Researcher: The target is a UBN2_3 domain-containing protein from asterids, possibly just one domain of it: MASRAPCTFNIGNQTSTIETLTGTNFKRWKEDIGIQLGLMDLDIVLRKDEFPKPTEQSSIDEKAKYEKWKRVNCLCLMIIKRSISHNLIGALPEIEKAKKFFDDIAEKYQVI

The starting binder is a nanobody: EVQLVESGGGLVQAGGSLRLSCVASGITISDLLMAWYRQPPGNERDWVATIFGERTASADSVKGRFTVSRDNAKNTLYLQMNSLEPEDTATYYCWDKDNDIWGQGTLVTVSS

Predicted structure:
């Protein structure tokens, strides 16, 4: 029940496929993830640091930007995790920030 | 300064073909997520196709008819458009997603 065919995502009238990450396809997987996240406008959390957490003195605009960042980060994490095989996901730590999670995968699976 | 310059648009009869070019200067596009969008007259900008690394994706409406490609030696993105239909009439834009840079667009008009 854990093992899966490549993940498929629909975006309105478009279909995009992400190969399931295994020990041997990191480059293709990274490219598929990049395309999918770019199409969904979720890729920014992989390129920029988290917005500062708001305080009581933070403006309404600052609080809204942080909440948007949290939502985008959560969606990005869900998409990345769904594209990883069950056998591999169990060996990865629980990480709340999509950028750190993605970077740790790259460090572990990128072939020189 | 980074610039994207589209060319190859024009008037073509239905069933015809065109190849659009997007020449990049000031940046190397080989490792960037690059896309084609189009804006039909009086409508919003619609996604057409994306390339990242060796992987591509395209909208269902153009799948099988349009092909995105890249020539890294010429730092140029291409869109090959076959079996053109009047609804393909639009201004076509090249987009560098990573830097959020758009070209000026090239107009394609498909007559019946």
């Amino acid at each position: 029940m854990a093992s899966r065919a490549p993940c498929t995502f629909n975006i309105g009238n478009q279909t995009s496929t992400i190969e399931t990450l295994t020990g041997t396809n990191f480059k293709r997987w990274k490219e598929d993830i990049g395309i999918q996240l770019g199409l969904m406008d979720l890729d920014i959390v992989l390129r920029k640091d988290e917005f500062p957490k708001p305080t009581e003195q933070s403006s309404i605009d600052e609080k809204a930007k942080y909440e948007k960042w949290k939502r985008v980060n959560c969606l990005c994490l869900m998409i990345i995790k769904r594209s990883i095989s069950h056998n591999l996901i169990g060996a990865l730590p629980e990480i709340e920030k999509a950028k750190k999670f993605f970077d740790d995968i790259a460090e572990k699976y990128q072939v020189i | 300064e980074v610039q994207l310059v589209e060319s190859g648009g024009g008037l073509v009869q239905a069933g015809g073909s065109l190849r659009l070019s997007c020449v990049a200067s000031g940046i190397t596009i080989s490792d960037l997520l690059m896309a084609w969008y189009r804006q039909p007259p009086g409508n919003e900008r619609d996604w057409v196709a994306t390339i990242f690394g060796e992987r591509t994706a395209s909208a269902d409406s153009v799948k099988g008819r349009f092909t995105v490609s890249r020539d890294n030696a010429k730092n140029t993105l291409y869109l090959q458009m076959n079996s053109l239909e009047p609804e393909d009439t639009a201004t076509y834009y090249c987009w560098d997603k990573d830097n959020d840079i758009w070209g000026q667009g090239t107009l394609v008009t498909v007559s019946s």

How does it sit?

Modeller: All the structures and outcomes here come from computation, and none from experiment. Numbering runs sequentially along each chain, not by an antibody scheme.

The nanobody lies against a largely helical surface. In its CDR2, Thr50 touches target Ile35, and Phe52 covers Glu31, Gly34 and Ile35. Binder Glu54 makes a backbone hydrogen bond with Glu31, while Arg55 forms salt bridges to target Glu19 and Asp32. Framework Trp47 rests on target Leu39. In CDR3, Lys97 lies over target Gly38 and pairs with Asp41 and Asp43, and binder Asp98 also sits near Asp43.

Researcher: The first round changes binder Gly53 to Lys. The CDR2 glycine only grazes target Glu31. What happens?

Modeller: Predicted binding is much weaker, and the variant has no reliable placement on the target. Lysine might seem a partner for Glu31, but this spot may need glycine's small size or backbone freedom.

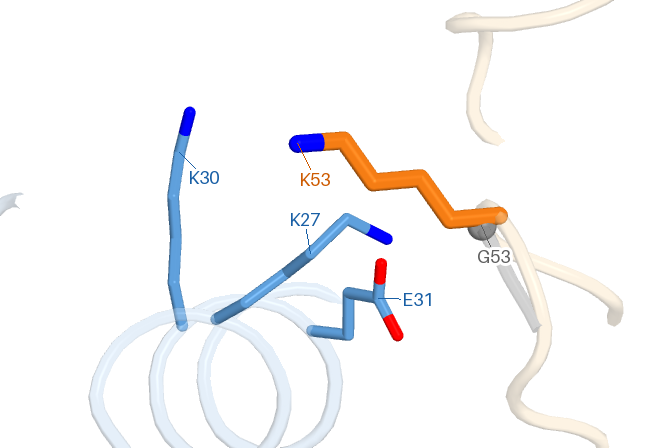
Gly53 to Lys, overlaid on the earlier pose near target Lys27, Lys30 and Glu31, with the old side chain gray, the new orange and target residues blue. Throughout, dashed lines are the polar contacts of just the one model drawn; the text goes by what most predictions agree on, which may be fewer bonds.

Researcher: What about binder Arg55 to Thr? Besides its salt bridges, the arginine touches target Glu31 and sits near the similarly charged Arg28.

Modeller: That is a predicted loss, with the pose left uncertain. Threonine is short and neutral, so it presumably cannot replace the links to Glu19 and Asp32.

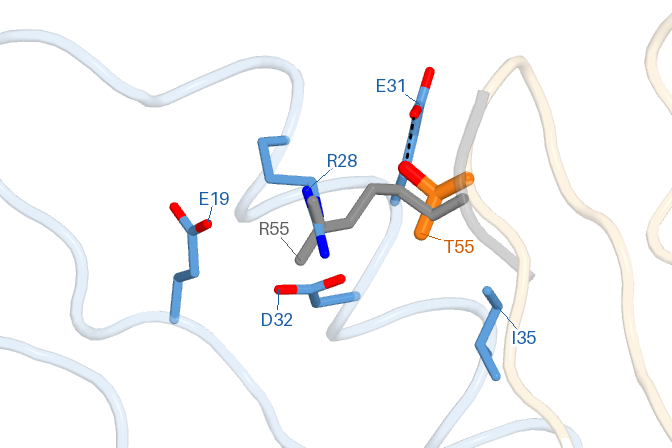
Arg55 to Thr, with target Glu19, Arg28, Glu31, Asp32 and Ile35.

Researcher: And Arg55 to Lys, keeping a positive charge where the arginine meets those acids?

Modeller: Computed binding goes down sharply, and no dependable pose emerges. Charge alone seems insufficient. Arginine's broad guanidinium group can hydrogen-bond in several directions, which may let it span acids that lysine cannot.

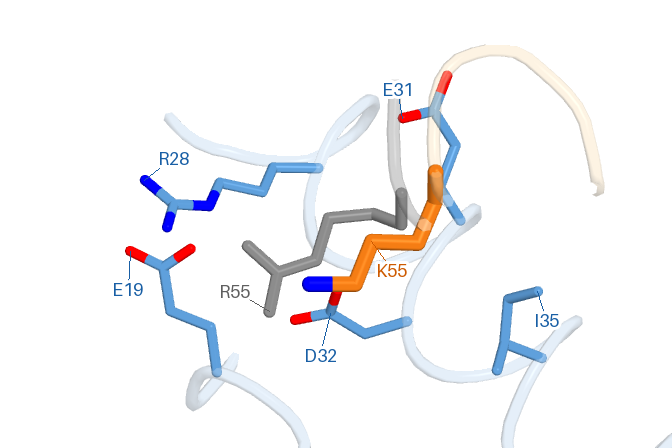
Arg55 to Lys, with target Glu19, Arg28, Glu31, Asp32 and Ile35.

Researcher: Arg55 to His puts a ring in place of that bridging side chain. How does it fare?

Modeller: It is a far poorer predicted binder, again without a clear placement. Histidine is shorter and mostly uncharged at neutral pH, so it probably serves neither acid well.

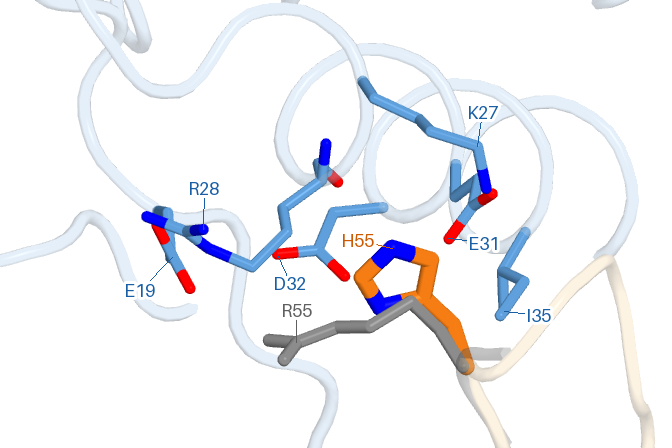
Arg55 to His, overlaid on the earlier pose near target Glu19, Glu31 and Asp32.

Researcher: Back at the glycine that skims target Glu31, what does Gly53 to Leu do?

Modeller: It brings a large predicted loss, and the binder's position is unresolved. A hydrophobic side chain fares badly just as a charged one does, which suggests a limit on space or loop shape.

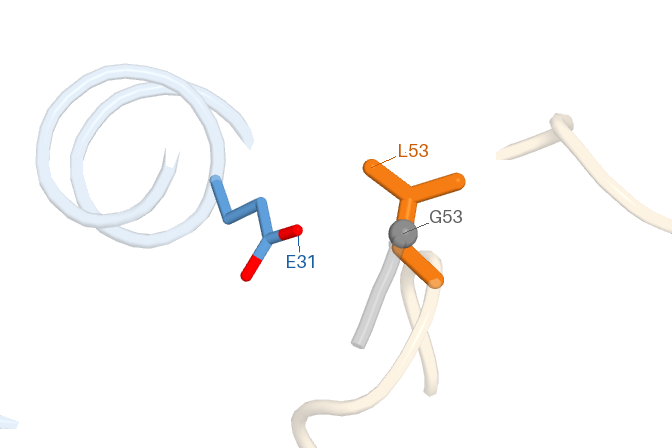
Gly53 to Leu, beside target Glu31.

Researcher: Next is binder Phe52 to Leu, where the ring lies across target Glu31, Gly34 and Ile35.

Modeller: This variant is predicted to bind more tightly and becomes the running best. Leucine touches the same residues, so the contacts alone don't explain the gain. A smaller nonpolar group may fit more comfortably against the helix at Gly34.

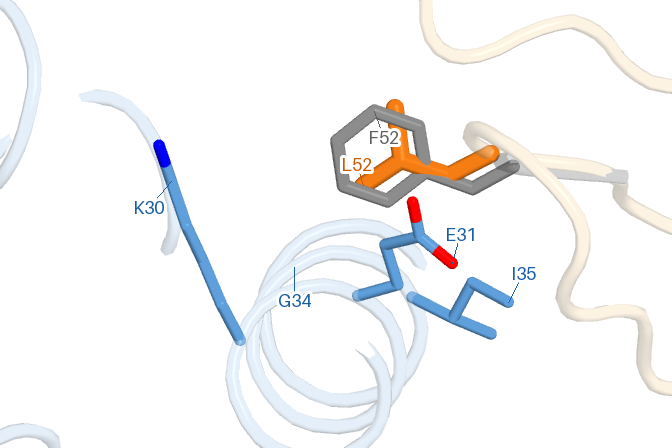
Phe52 to Leu, with target Lys30, Glu31, Gly34 and Ile35.

Researcher: With Leu52 in place, what about Arg55 to Asn? The arginine keeps its salt bridges and now leans on target Arg28 as well as Glu31.

Modeller: Predicted binding is far weaker, with no trustworthy pose. Asparagine can hydrogen-bond, but likely lacks the reach and charge needed between Glu19 and Asp32.

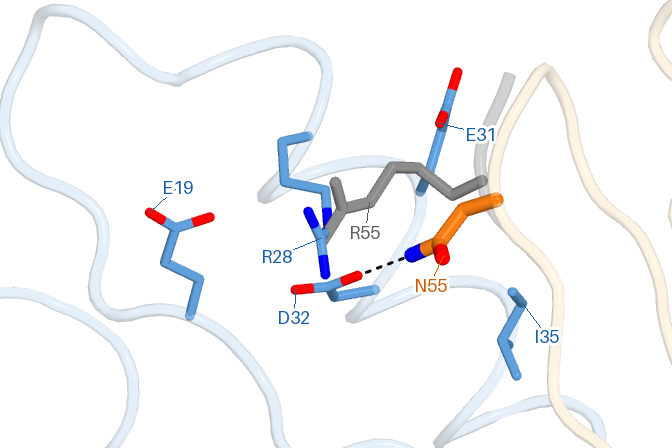
Arg55 to Asn, with target Glu19, Arg28, Glu31, Asp32 and Ile35.

Researcher: In CDR3, binder Asp98 is close to target Asp43, and both are negative. What follows from Asp98 to Tyr?

Modeller: Computed binding goes up, and Tyr98 joins Leu52 in the running best. The tyrosine rests against target Arg47. Aromatic rings pair well with arginine, and removing the aspartate should ease repulsion. Either effect, or both, could be responsible.

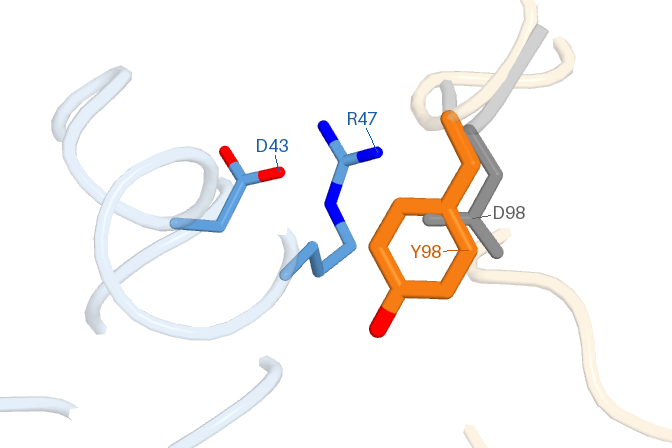
Asp98 to Tyr, with target Asp43 and Arg47.

Researcher: How about binder Leu52 to Lys, at the contact with target Glu31, Gly34 and Ile35?

Modeller: The predicted loss is large, and the complex has no convincing arrangement. Although Glu31 is nearby, the patch is largely nonpolar, and covering it with a charge is probably costly.

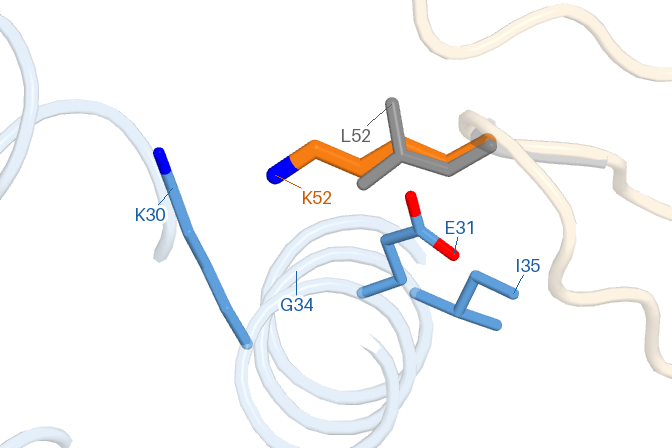
Leu52 to Lys, overlaid on the earlier pose near target Lys30, Glu31, Gly34 and Ile35.

Researcher: Binder Ala57, in CDR2, just brushes target Ser16 and Ile35. What does Ala57 to Arg give?

Modeller: A better predicted binder, so the running best takes on Arg57 too. The arginine hydrogen-bonds to target Thr17 and Gln36 and lies against Thr17, Ile35 and Leu39. Its long stem seems to cover nonpolar surface while its tip finds polar partners beyond alanine's reach.

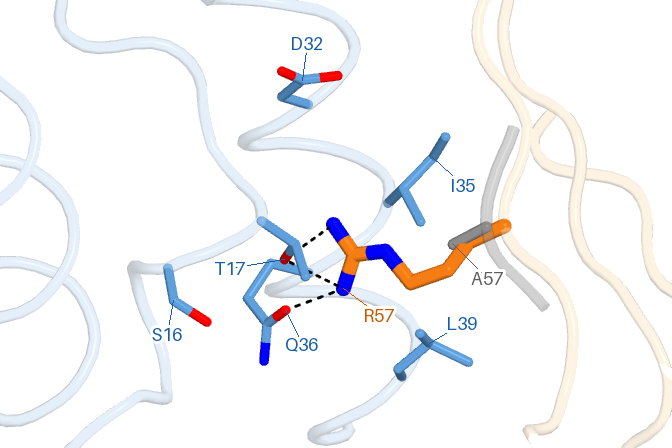
Ala57 to Arg, with target Ser16, Thr17, Asp32, Ile35, Gln36 and Leu39.

Researcher: Then Arg57 to Thr, replacing the residue that now links Thr17, Gln36, Ile35 and Leu39?

Modeller: It is predicted to bind more weakly than the running best. Threonine keeps only the Ile35 contact and is apparently too short for the hydrogen bonds.

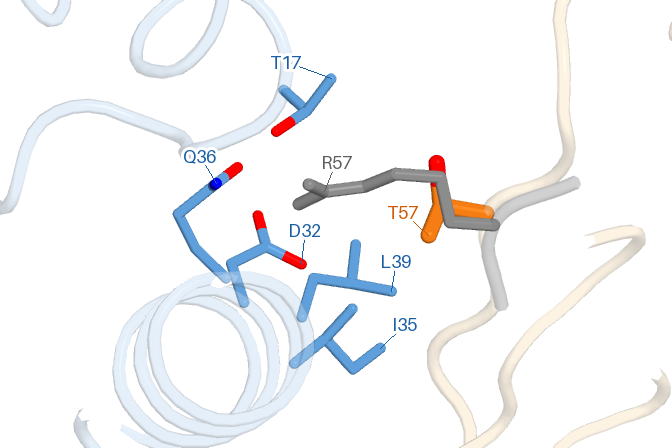
Arg57 to Thr, with target Thr17, Asp32, Ile35, Gln36 and Leu39.

Researcher: Gly53 to Lys comes up again, this time on the running best, where glycine still hardly meets target Glu31. What is the result?

Modeller: Computed binding falls steeply. Lysine does lie against Glu31, but binder Leu52 loses its contact with that residue and Glu54 loses its backbone hydrogen bond to it. This supports the idea that a side chain here displaces the neighboring loop.

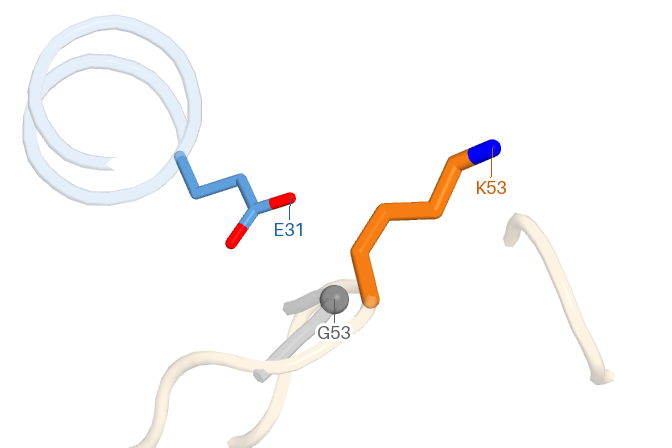
Gly53 to Lys, beside target Glu31.

Researcher: And Leu52 to Arg, where leucine covers the helix at Glu31, Gly34 and Ile35?

Modeller: That is a much poorer predicted binder, with no settled pose. As with lysine, a long charged side chain seems ill-suited to a patch that accommodates leucine or phenylalanine.

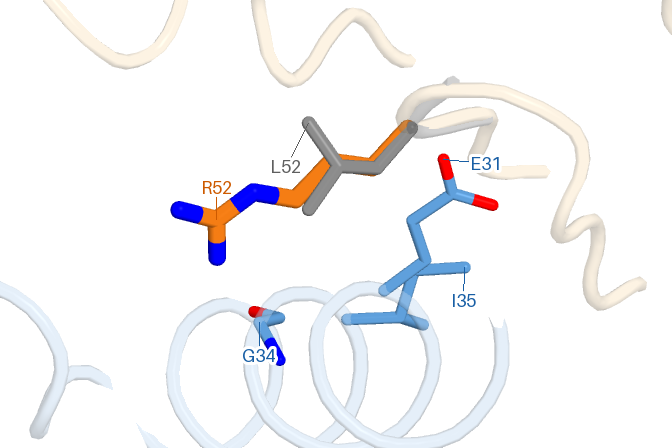
Leu52 to Arg, overlaid on the earlier pose near target Glu31, Gly34 and Ile35.

Researcher: Arg55 to Met keeps a long side chain where arginine touches Arg28 and Glu31 and bridges Glu19 and Asp32. How does that go?

Modeller: Predicted binding is much weaker, and the placement is uncertain. Methionine offers length without charge, while lysine offers charge without the guanidinium group. The site appears to need arginine's whole combination.

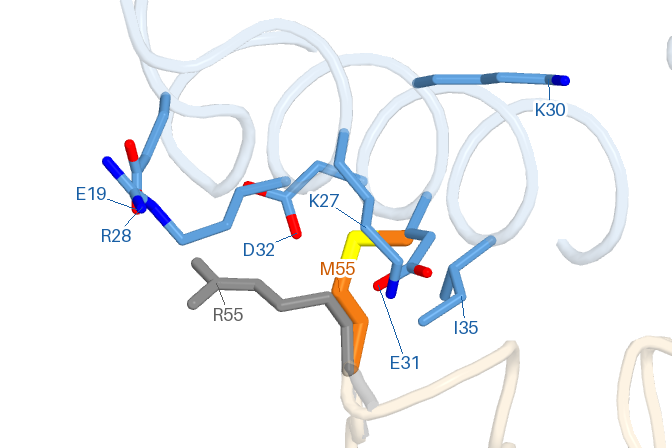
Arg55 to Met, overlaid on the earlier pose near target Glu19, Arg28, Glu31 and Asp32.

Researcher: What about Arg57 to Tyr, exchanging the partner of target Thr17, Gln36, Ile35 and Leu39 for an aromatic ring?

Modeller: Computed binding goes down. Tyrosine touches Ile35 and Asp32 and hydrogen-bonds to Asp32, but loses the other partners. Binder Arg55 also comes to rest against Asp32 and gives up its Glu19 salt bridge. The new hydrogen bond apparently does not repay those losses.

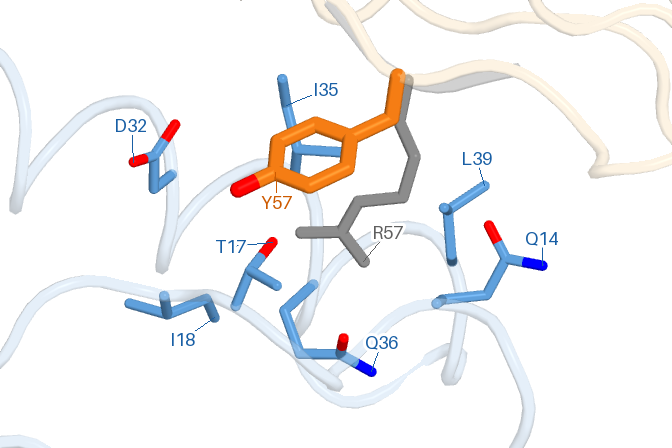
Arg57 to Tyr, with target residues including Thr17, Asp32, Ile35, Gln36 and Leu39.

Researcher: Binder Thr50 sits against target Ile35. What happens with Thr50 to Leu?

Modeller: The mutation gives a predicted loss. Leucine reaches both Ile35 and Leu39, and binder Leu33 now touches Ile35 too, so the contacts don't account for the outcome. Crowding is possible, but that is a guess.

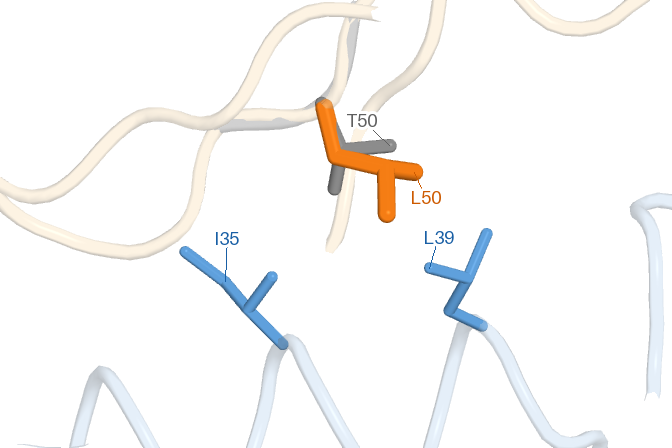
Thr50 to Leu, with the old binder overlaid on the new pose beside target Ile35 and Leu39.

Researcher: And Arg57 to Val, a small nonpolar residue where arginine bonds to Thr17 and Gln36 and covers Ile35 and Leu39?

Modeller: It is predicted to bind more weakly. Valine touches target Ser16 and Ile35, much as alanine does, and its side chain cannot hydrogen-bond. Both reach and a polar tip seem to matter.

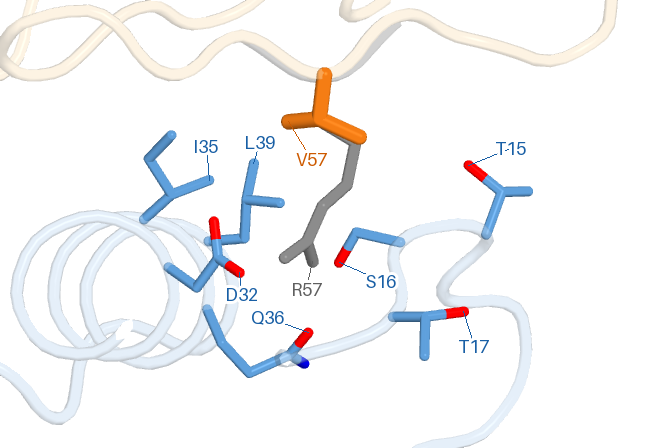
Arg57 to Val, with target residues including Ser16, Thr17, Ile35, Gln36 and Leu39.

Researcher: Which design comes out best overall?

Modeller: The one carrying Phe52 to Leu, Ala57 to Arg and Asp98 to Tyr. Its predicted binding is far stronger than the starting design's, and its interface is modelled with confidence.

Its sequence is: EVQLVESGGGLVQAGGSLRLSCVASGITISDLLMAWYRQPPGNERDWVATILGERTRSADSVKGRFTVSRDNAKNTLYLQMNSLEPEDTATYYCWDKYNDIWGQGTLVTVSS

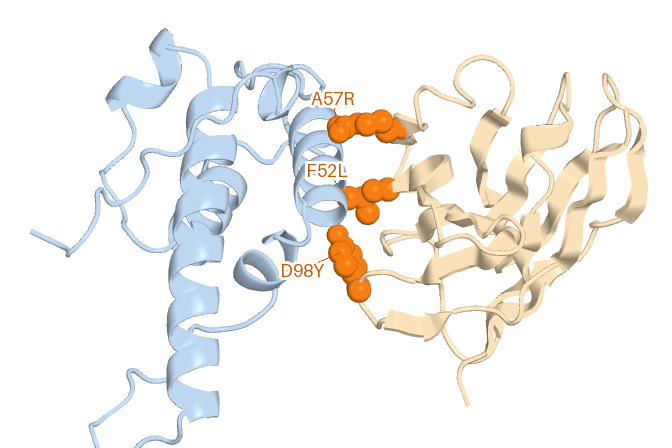
The whole final complex, with the target pale blue, the binder pale orange and side chains that differ from the start as orange spheres.

Researcher: So what does this target want from a binder?

Modeller: The predictions favor nonpolar cover along the target helix from Gly34 to Leu39, with polar contacts on either side. On the binder, that means leucine at 52, arginine at 55 to bridge target Glu19 and Asp32, and arginine at 57 to reach Thr17 and Gln36. At 98, tyrosine against target Arg47 is preferred to an acid near Asp43. Binder Trp47, Glu54 and Lys97 also form part of the interface, but no round varies them.

The predictions argue against a charge at 52, bulk in place of Gly53, leucine in place of Thr50, and every tested replacement for either arginine. An added contact does not guarantee a predicted gain, especially when it disturbs those already there.